# Redesigning a nanobody against a putative phage LexA family regulator

The only tryptophan in this target sits on a helix near the N-terminus, among aliphatic side chains and acidic residues. That helix and the neighbouring loops formed the site for a nanobody (VHH). The target is a putative LexA family transcriptional regulator from unclassified Caudoviricetes, possibly just one domain of it.

Target sequence: MQELTQSQQIVLDAIVLLWERQGYPPTQYEIAAETKKSPQATYFTIGILHKKGYIEKHKHKARSIRVMHTNGSENE

Starting nanobody: QVQLQESGGGLVQPGGSLRLSCTASESILKNNIMGWYRQISGKERELVARIGGSGITTDYSDSVKGRFTITRDNTKNTVYLQMNSLKRGDTAVYYCNALGIRRGELYRIWGQGTQVTVSS

Predicted structure:
């Protein structure tokens, strides 16, 4: 399991909180607003979370960000 | 598989203090939102405090602001609730909770609860 930096963990926290509040995964703009960071920085961090295995995403699809595991394991 | 173990509950006089601890059996606390909920007899379980995996994002119910502090120590897989200036109305079973995502779905893990009783 790859470790997250504090900035990366803040973004993951925001994704989970927003998902819990609204009942579906947030957009990158909703995440940026929650963390008070630029959309560009947020997009970059989402890419890192994807590479580390915490989220799944599909380019060119709205609301395609899905957190797979908060603990870094796809298998439980 | 992952389990939460609460400790630190007990009897205390009004105005006293207690520190609750919640330790995860695995590193689940590292990336999850952790929190404390309580159930006052005759009421539904309610949020007390929660803290993000970053250790920075915190949220408190209005009834405990200024009196309770949530913290976490990821090196010990433990989250703490420091409860100061306790009132009789704080008497409840306190539950530790982890909020996360597994296989793309929200999930919660609950501890078994620890009794806090504020009485003279």
């Amino acid at each position: 399991m790859q470790e997250l930096t504090q900035s990366q963990q803040i973004v993951l926290d925001a994704i989970v909180l927003l998902w819990e509040r609204q009942g579906y995964p947030p957009t990158q703009y909703e995440i940026a607003a929650e963390t008070k960071k630029s959309p560009q920085a947020t997009y970059f961090t989402i890419g890192i979370l994807h590479k580390k295995g915490y989220i799944e995403k599909h380019k060119h699809k709205a609301r395609s960000i899905r957190v797979m595991h908060t603990n870094g394991s796809e298998n439980e | 598989q992952v389990q939460l173990q609460e400790s630190g509950g007990g009897l205390v006089q009004p105005g006293g203090s207690l520190r609750l601890s919640c330790t995860a059996s695995e590193s689940i606390l590292k990336n999850n939102i952790m929190g404390w909920y309580r159930q006052i007899s005759g009421k539904e379980r309610e949020l007390v405090a929660r803290i993000g995996g970053s250790g920075i994002t915190t949220d408190y119910s209005d009834s405990v602001k200024g009196r309770f502090t949530i913290t976490r120590d990821n090196t010990k897989n433990t989250v703490y609730l420091q409860m100061n200036s306790l009132k009789r109305g704080d008497t409840a079973v306190y539950y530790c909770n982890a909020l996360g995502i597994r296989r793309g779905e929200l999930y919660r893990i609950w501890g078994q609860g620890t009794q806090v009783t504020v009485s003279s």

All structures and binding outcomes here were computed, not measured. Numbering runs sequentially along each chain, rather than by an antibody scheme. In each round a script swapped residues in the parent, meaning the best nanobody so far.

## Round 1

Swapping arginine 103 to glycine in CDR3 was predicted to be harmless, with no real gain. The arginine had held target Met68 through a backbone-to-backbone hydrogen bond, which glycine also made, so the side chain seemed dispensable. The starting design remained the parent.

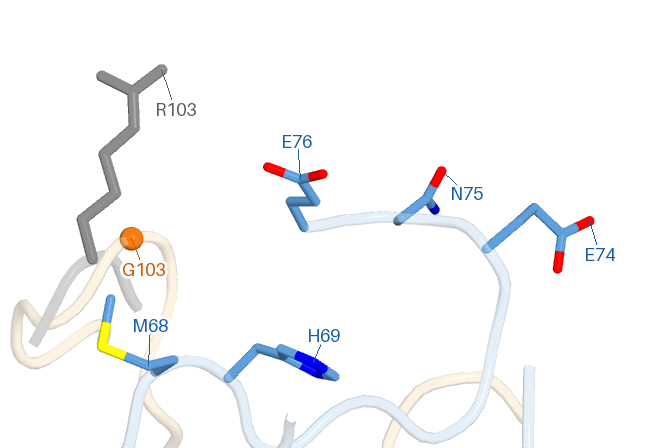
Arginine 103 to glycine near target Met68 and His69, with the old side chain gray, the new one orange and target residues blue. Here and below, any dashes link polar atoms that lie close in one sampled model; the text goes by what most predictions agree on, which may be fewer bonds.

## Round 2

Lysine 30 to arginine in CDR1, together with arginine 103 to glycine, was expected to leave affinity about unchanged. Either positive side chain formed a salt bridge with target Glu3, and Gly103 again kept the backbone bond to target Met68. Neither swap was retained.

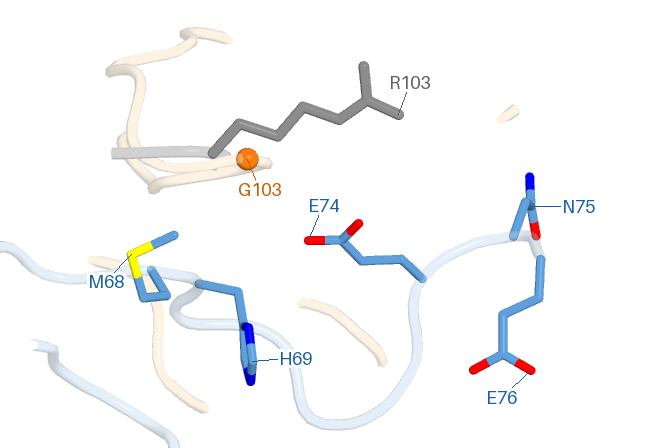
Arginine 103 to glycine beside target Met68, His69 and Glu76.

## Round 3

Glycine 104 to phenylalanine in CDR3 was expected to enhance affinity. The backbone bond to target Met68 survived, and the new ring lay against the target's Glu56, Arg66, Val67 and Met68. Covering that surface plausibly explained the gain, and this design became the parent.

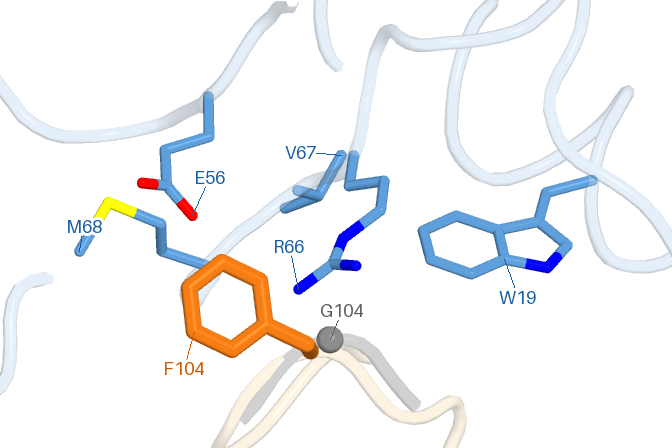
Glycine 104 to phenylalanine among target Trp19, Glu56, Arg66, Val67 and Met68.

## Round 4

Leucine 99 to aspartate and leucine 106 to valine, both in CDR3, were predicted to be harmful. Leu99 had rested against target Val16 and Glu20, whereas aspartate put a negative charge near that glutamate. The shorter Val106 lost hold of target Trp19 and Glu20, and binder Arg108 lost its salt bridge to Glu20. Repulsion and poorer packing could both have contributed. The parent stayed.

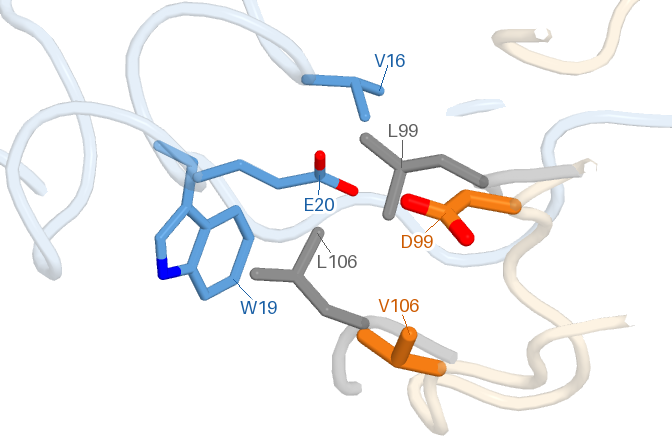
Leucine 99 to aspartate and leucine 106 to valine near target Val16, Trp19 and Glu20.

## Round 5

With isoleucine 33 to valine in CDR1 and leucine 99 to tyrosine, the nanobody was expected to be a far weaker binder. The old residues had covered target Asp13, Val16, Leu17 and Glu20. The variant could not be placed reliably, so there were no new contacts to interpret, and it was discarded.

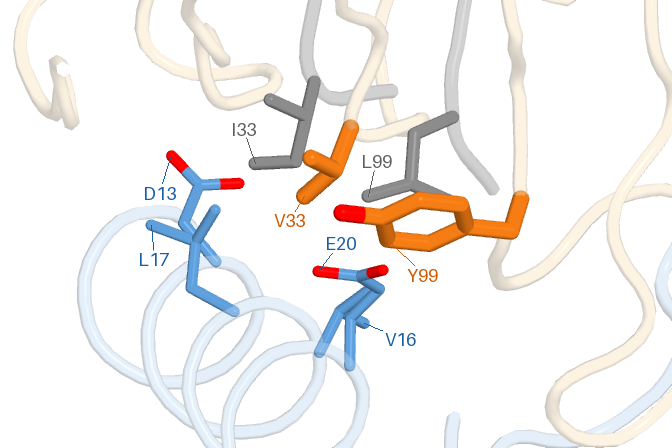
Isoleucine 33 to valine and leucine 99 to tyrosine, with target Asp13, Val16, Leu17 and Glu20.

## Round 6

Two CDR2 swaps, arginine 50 to methionine and serine 54 to asparagine, were predicted to be very harmful. Methionine still touched target Leu17 but could not replace the salt bridge to Glu20. Asn54 reached only target Gln9, giving up serine's contact with Ile10 and its hydrogen bonds to Asp13. Losing polar partners for these acids probably hurt, and both swaps were dropped.

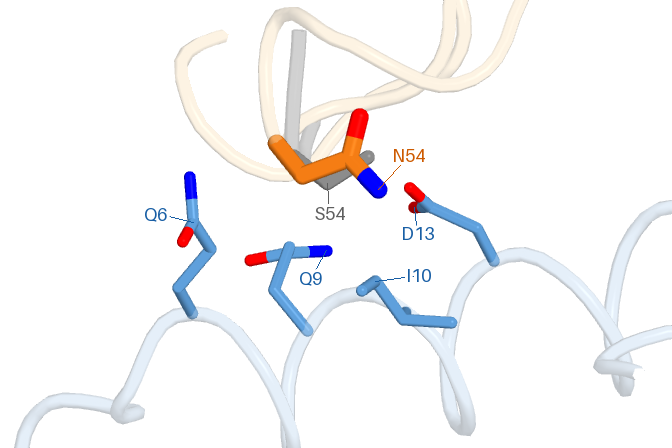
Serine 54 to asparagine near target Gln6, Gln9, Ile10 and Asp13.

## Round 7

Combining isoleucine 33 to valine with arginine 103 to glycine was predicted to be helpful. The smaller Val33 kept target Val16 and Leu17 but cleared Asp13, while Gly103 gave up the Met68 bond and only grazed Glu56. Binder Asn31 and Asn32 released target Thr70, with Asn31 gaining a side-chain hydrogen bond to Gln9 and contact with Tyr54. Binder Ile101 reached target Ile15.

The pair seemed to favor a closer fit to the helix, and both swaps entered the parent. Valine's acceptance here also cast suspicion on the tyrosine in round 5.

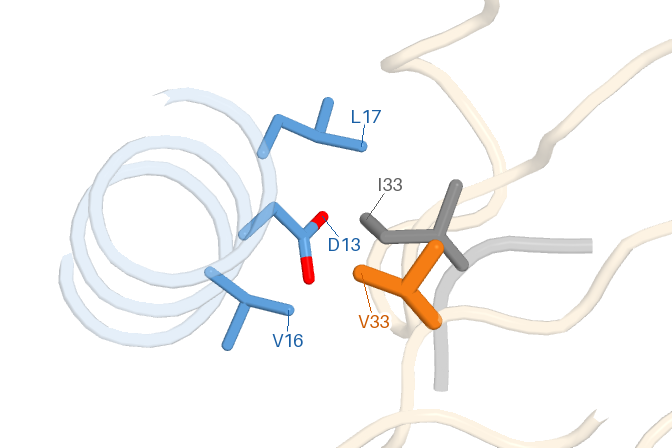
Isoleucine 33 to valine facing target Asp13, Val16 and Leu17.

## Round 8

Returning phenylalanine 104 to glycine was expected to reduce affinity sharply. In this parent the ring had leaned on target Glu56 and Lys57. Without it, the nanobody shifted, Gly104 bonded to the backbone of target Met68, and binder Asn31 lost Gln9 and Tyr54. The ring had apparently steadied the pose, and the parent kept it.

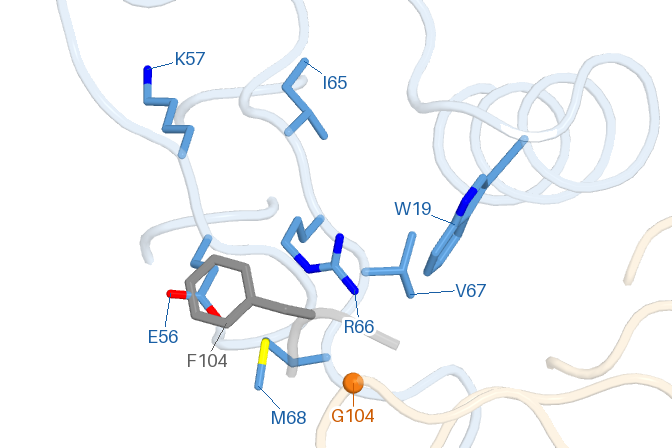
Phenylalanine 104 to glycine near target Trp19, Glu56, Lys57 and Met68.

## Round 9

Asparagine 32 to tryptophan in CDR1, paired with phenylalanine 104 to glycine, gave what was expected to be a stronger binder. Gly104 merely brushed target Trp19 and Glu56. Binder Ser54 gained contact with target Ile10, and binder Ile101 lost Ile15.

Comparison with round 8 credited the difference to Trp32, yet neither it nor the asparagine touched the target consistently. The contacts did not explain the gain, though an effect on loop shape was possible. This design became the parent.

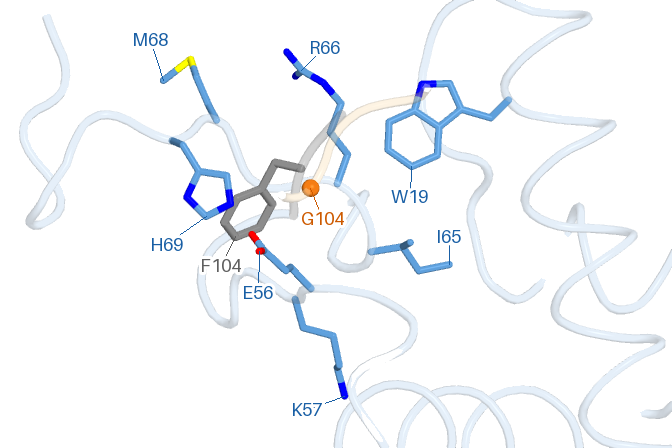
Phenylalanine 104 to glycine alongside target Trp19, Glu56, Lys57 and Arg66.

## Round 10

Changing arginine 108 to threonine in CDR3 was predicted to be harmless but no improvement. Arginine had lain against target Glu20 and formed a salt bridge with it, while threonine made no lasting contact. That bridge appeared expendable, perhaps because binder Arg50 also paired with Glu20. The parent was unchanged.

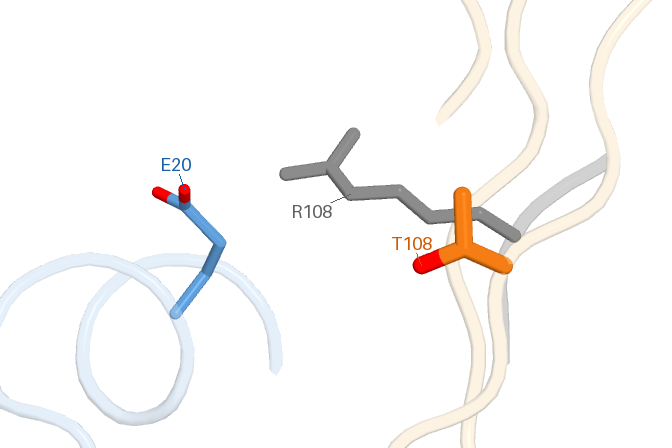
Arginine 108 to threonine next to target Glu20.

## Round 11

Leucine 106 to isoleucine plus arginine 108 to glutamate was expected to reduce affinity greatly. Leu106 had spanned target Val16, Trp19 and Glu20, but its isomer reached only Trp19. Glu108 brought a like charge near Glu20. The pose moved, and CDR1 lost its bonds to target Glu3 and Gln9. Since removing Arg108 had been tolerated, repulsion or the altered branching at 106 seemed likelier causes. Neither swap was kept.

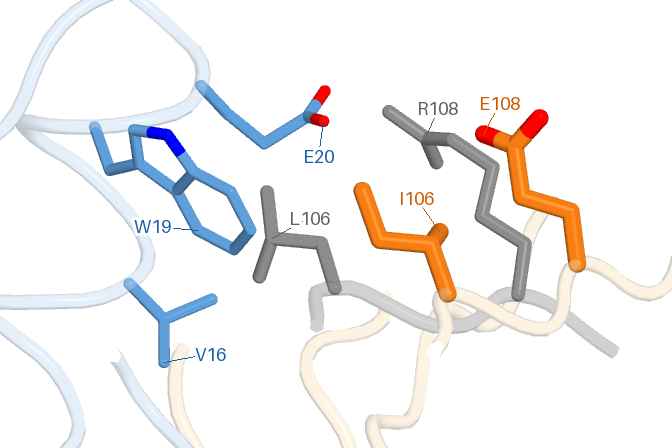
Leucine 106 to isoleucine and arginine 108 to glutamate by target Val16, Trp19 and Glu20.

## Round 12

A far weaker binder was expected from lysine 30 to leucine with isoleucine 101 to serine. Leu30 forfeited the salt bridge to target Glu3 and hardly reached Gln9. In CDR3, Ile101 had covered target Val16 and Trp19, whereas serine hydrogen-bonded to Val67 and Thr70 in a shifted pose. Those bonds apparently could not replace the lost charge pair and hydrophobic contact, so the parent stood.

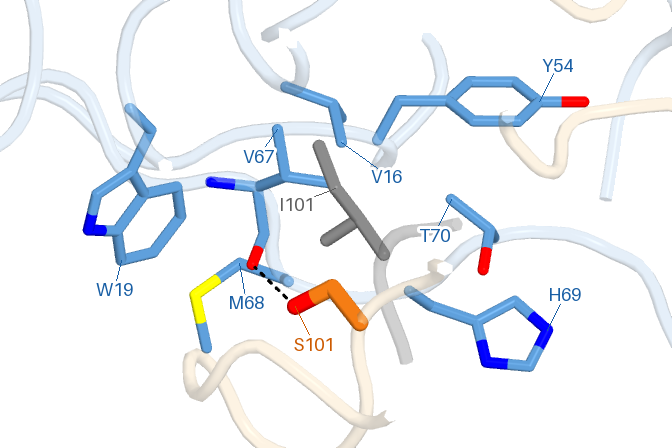
Isoleucine 101 to serine among target Val16, Trp19, Val67 and Thr70.

## Round 13

On its own, asparagine 31 to aspartate was predicted to be harmful. Aspartate kept the backbone bond to target Gln9 and the contact with Tyr54, but lost the side-chain bond to Gln9, perhaps because it lacks the amide's hydrogen bond donor. Binder Lys30 also let go of target Glu3, and binder Ser54 of Gln6. Asn31 stayed.

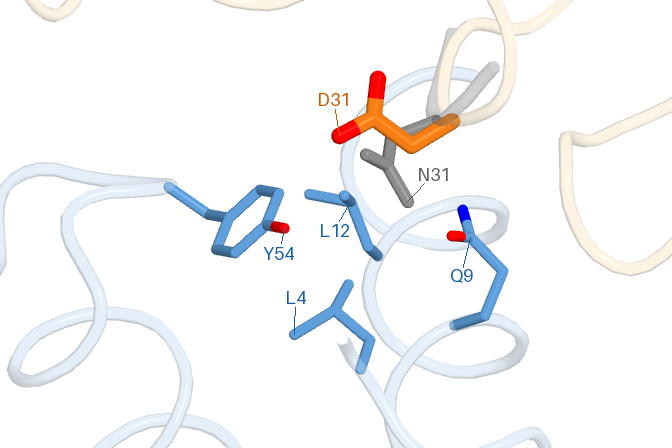
Asparagine 31 to aspartate near target Leu4, Gln9, Leu12 and Tyr54.

## Round 14

In CDR2, glycine 53 to glutamate and aspartate 59 to asparagine were predicted to be severely harmful. No trustworthy pose emerged. Gly53 had bonded to target Asp13 through its backbone, while Asp59 had no stable contact. A larger, negative side chain beside Asp13 was the natural suspect, although the pair did not isolate it. Both were rejected.

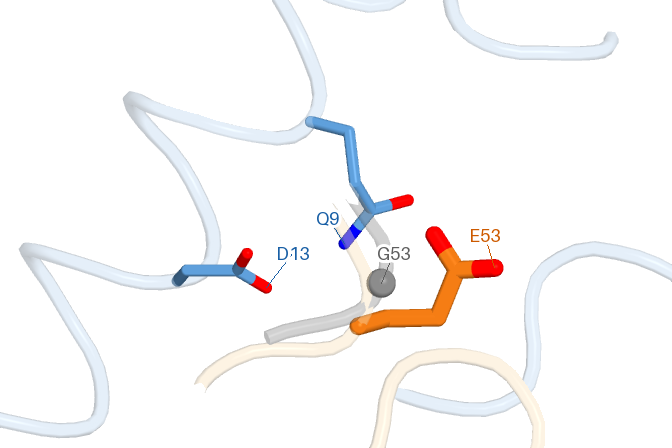
Glycine 53 to glutamate with target Gln9 and Asp13.

## Round 15

Asparagine 31 to leucine was expected to make a much weaker binder. Leucine touched target Met1 and Tyr54 but made no hydrogen bond to Gln9, and the binder's links to Glu3 and Gln6 vanished again. Read with round 13, this suggested that the amide helped position the surrounding loops in a way that similar size alone could not. The parent kept asparagine.

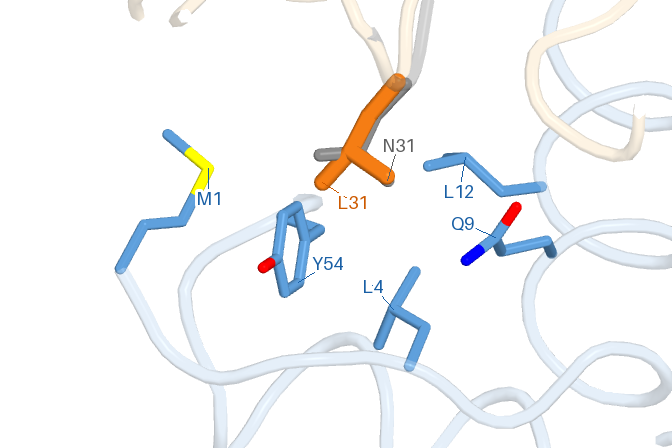
Asparagine 31 to leucine near target Met1, Gln9 and Tyr54.

## Round 16

Affinity was expected to fall with leucine 106 to phenylalanine and arginine 108 to glycine. The ring retained target Trp19 and Glu20 but missed Val16, and Gly108 lost the Glu20 salt bridge. As the pose shifted, binder Leu99 also left Val16. Uncovering that valine may have been the cost, though glycine could also have loosened the loop. The pair was dropped.

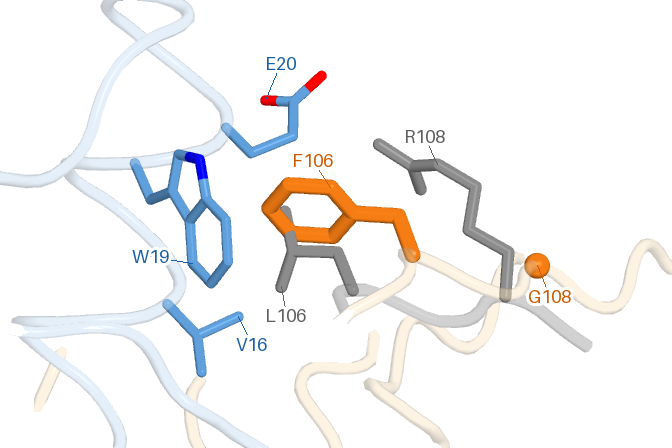
Leucine 106 to phenylalanine and arginine 108 to glycine near target Val16, Trp19 and Glu20.

## Round 17

Glycine 104 to serine with leucine 106 to glutamine was predicted to be strongly harmful. Ser104 lost glycine's faint contacts with target Trp19 and Glu56, and Gln106 kept Trp19 but neither Val16 nor Glu20. A polar amide probably suited this largely hydrophobic patch poorly, although serine's share was unknown. The parent stayed.

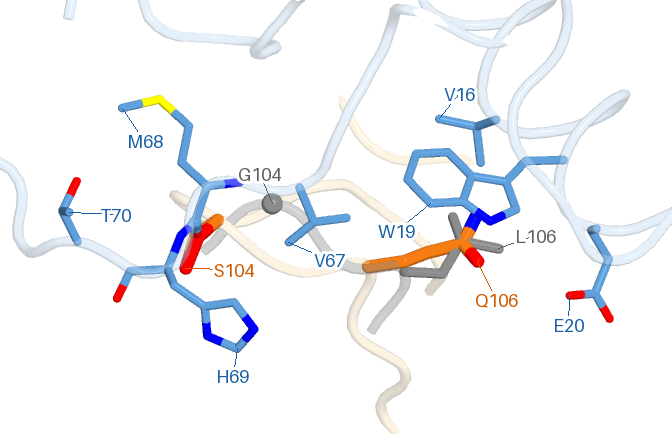
Glycine 104 to serine and leucine 106 to glutamine near target Val16, Trp19, Glu20 and Met68.

## Round 18

Restoring valine 33 to isoleucine and glycine 103 to arginine was expected to reduce affinity substantially. Ile33 touched target Asp13 again, and Arg103 regained the Met68 backbone bond and added a salt bridge to Glu76. However, the pose shifted, with binder Ile101 leaving target Val16 for Val67 and Thr70, and binder Asn31 leaving Tyr54. Echoing round 7, the fit at the helix seemed to matter more than bonds to the target's tail. The smaller residues stayed.

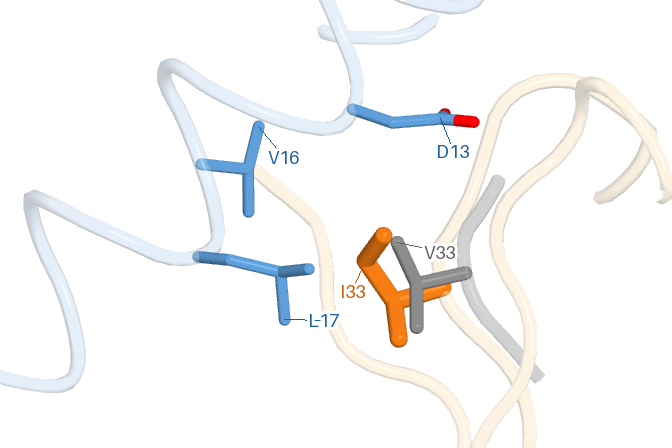
Valine 33 to isoleucine beside target Asp13, Val16 and Leu17.

## Round 19

Arginine 50 to asparagine and glycine 53 to phenylalanine were predicted to be highly harmful. Asn50 kept target Leu17 but lost the Glu20 salt bridge. Phe53 preserved the backbone bond to target Asp13 and pressed against Gln9, while the nanobody shifted and binder Asn31 lost Tyr54 and its backbone bond to Gln9. Lost charge, crowding or both could have been responsible, and neither swap was kept.

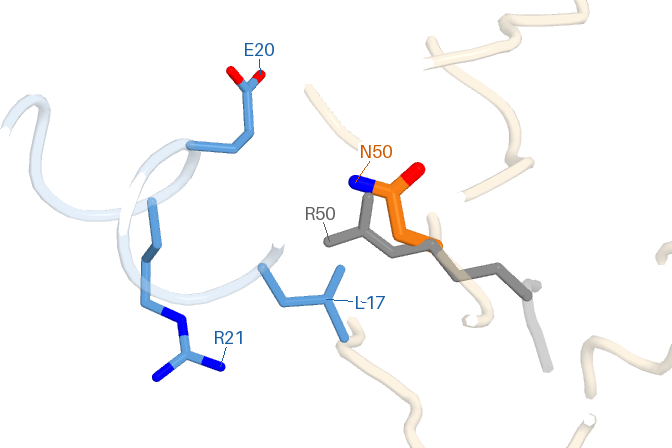
Arginine 50 to asparagine near target Leu17, Glu20 and Arg21.

## What this target wants from a binder

The best design came from round 9. It carried Trp32, Val33 and Gly103, with position 104 back at its original glycine. It had a confidently modelled interface and was expected to be a far stronger binder than the start.

Final nanobody: QVQLQESGGGLVQPGGSLRLSCTASESILKNWVMGWYRQISGKERELVARIGGSGITTDYSDSVKGRFTITRDNTKNTVYLQMNSLKRGDTAVYYCNALGIRGGELYRIWGQGTQVTVSS

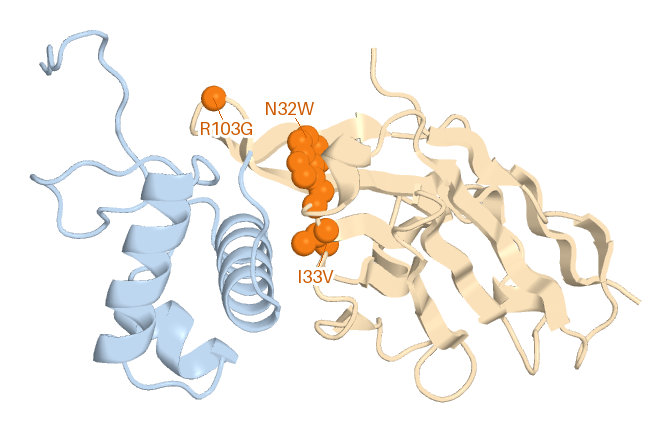
The final complex, with the target pale blue, the binder pale orange and side chains that differ from the start as orange spheres.

The predictions favored aliphatic cover for the target's Val16, Leu17 and Trp19, supplied by binder Val33, Leu99, Ile101 and Leu106. Around that patch, they favored Asn31's amide at target Gln9, small Gly53 and Ser54 bonding to Asp13, and positive Lys30 and Arg50 opposite Glu3 and Glu20. Of these, only position 31 was tested alone, so the other preferences remained inferences.

Arg108 was replaceable by threonine. Gly103 was favored alongside Val33, and Gly104 did well in that setting once Trp32 was present, even though the tryptophan made no steady contact.

The predictions argued against acidic side chains near target Asp13 or Glu20, bulk at binder position 53, polar replacements over the hydrophobic patch, and trading contact with the helix for extra bonds to the target's C-terminal tail.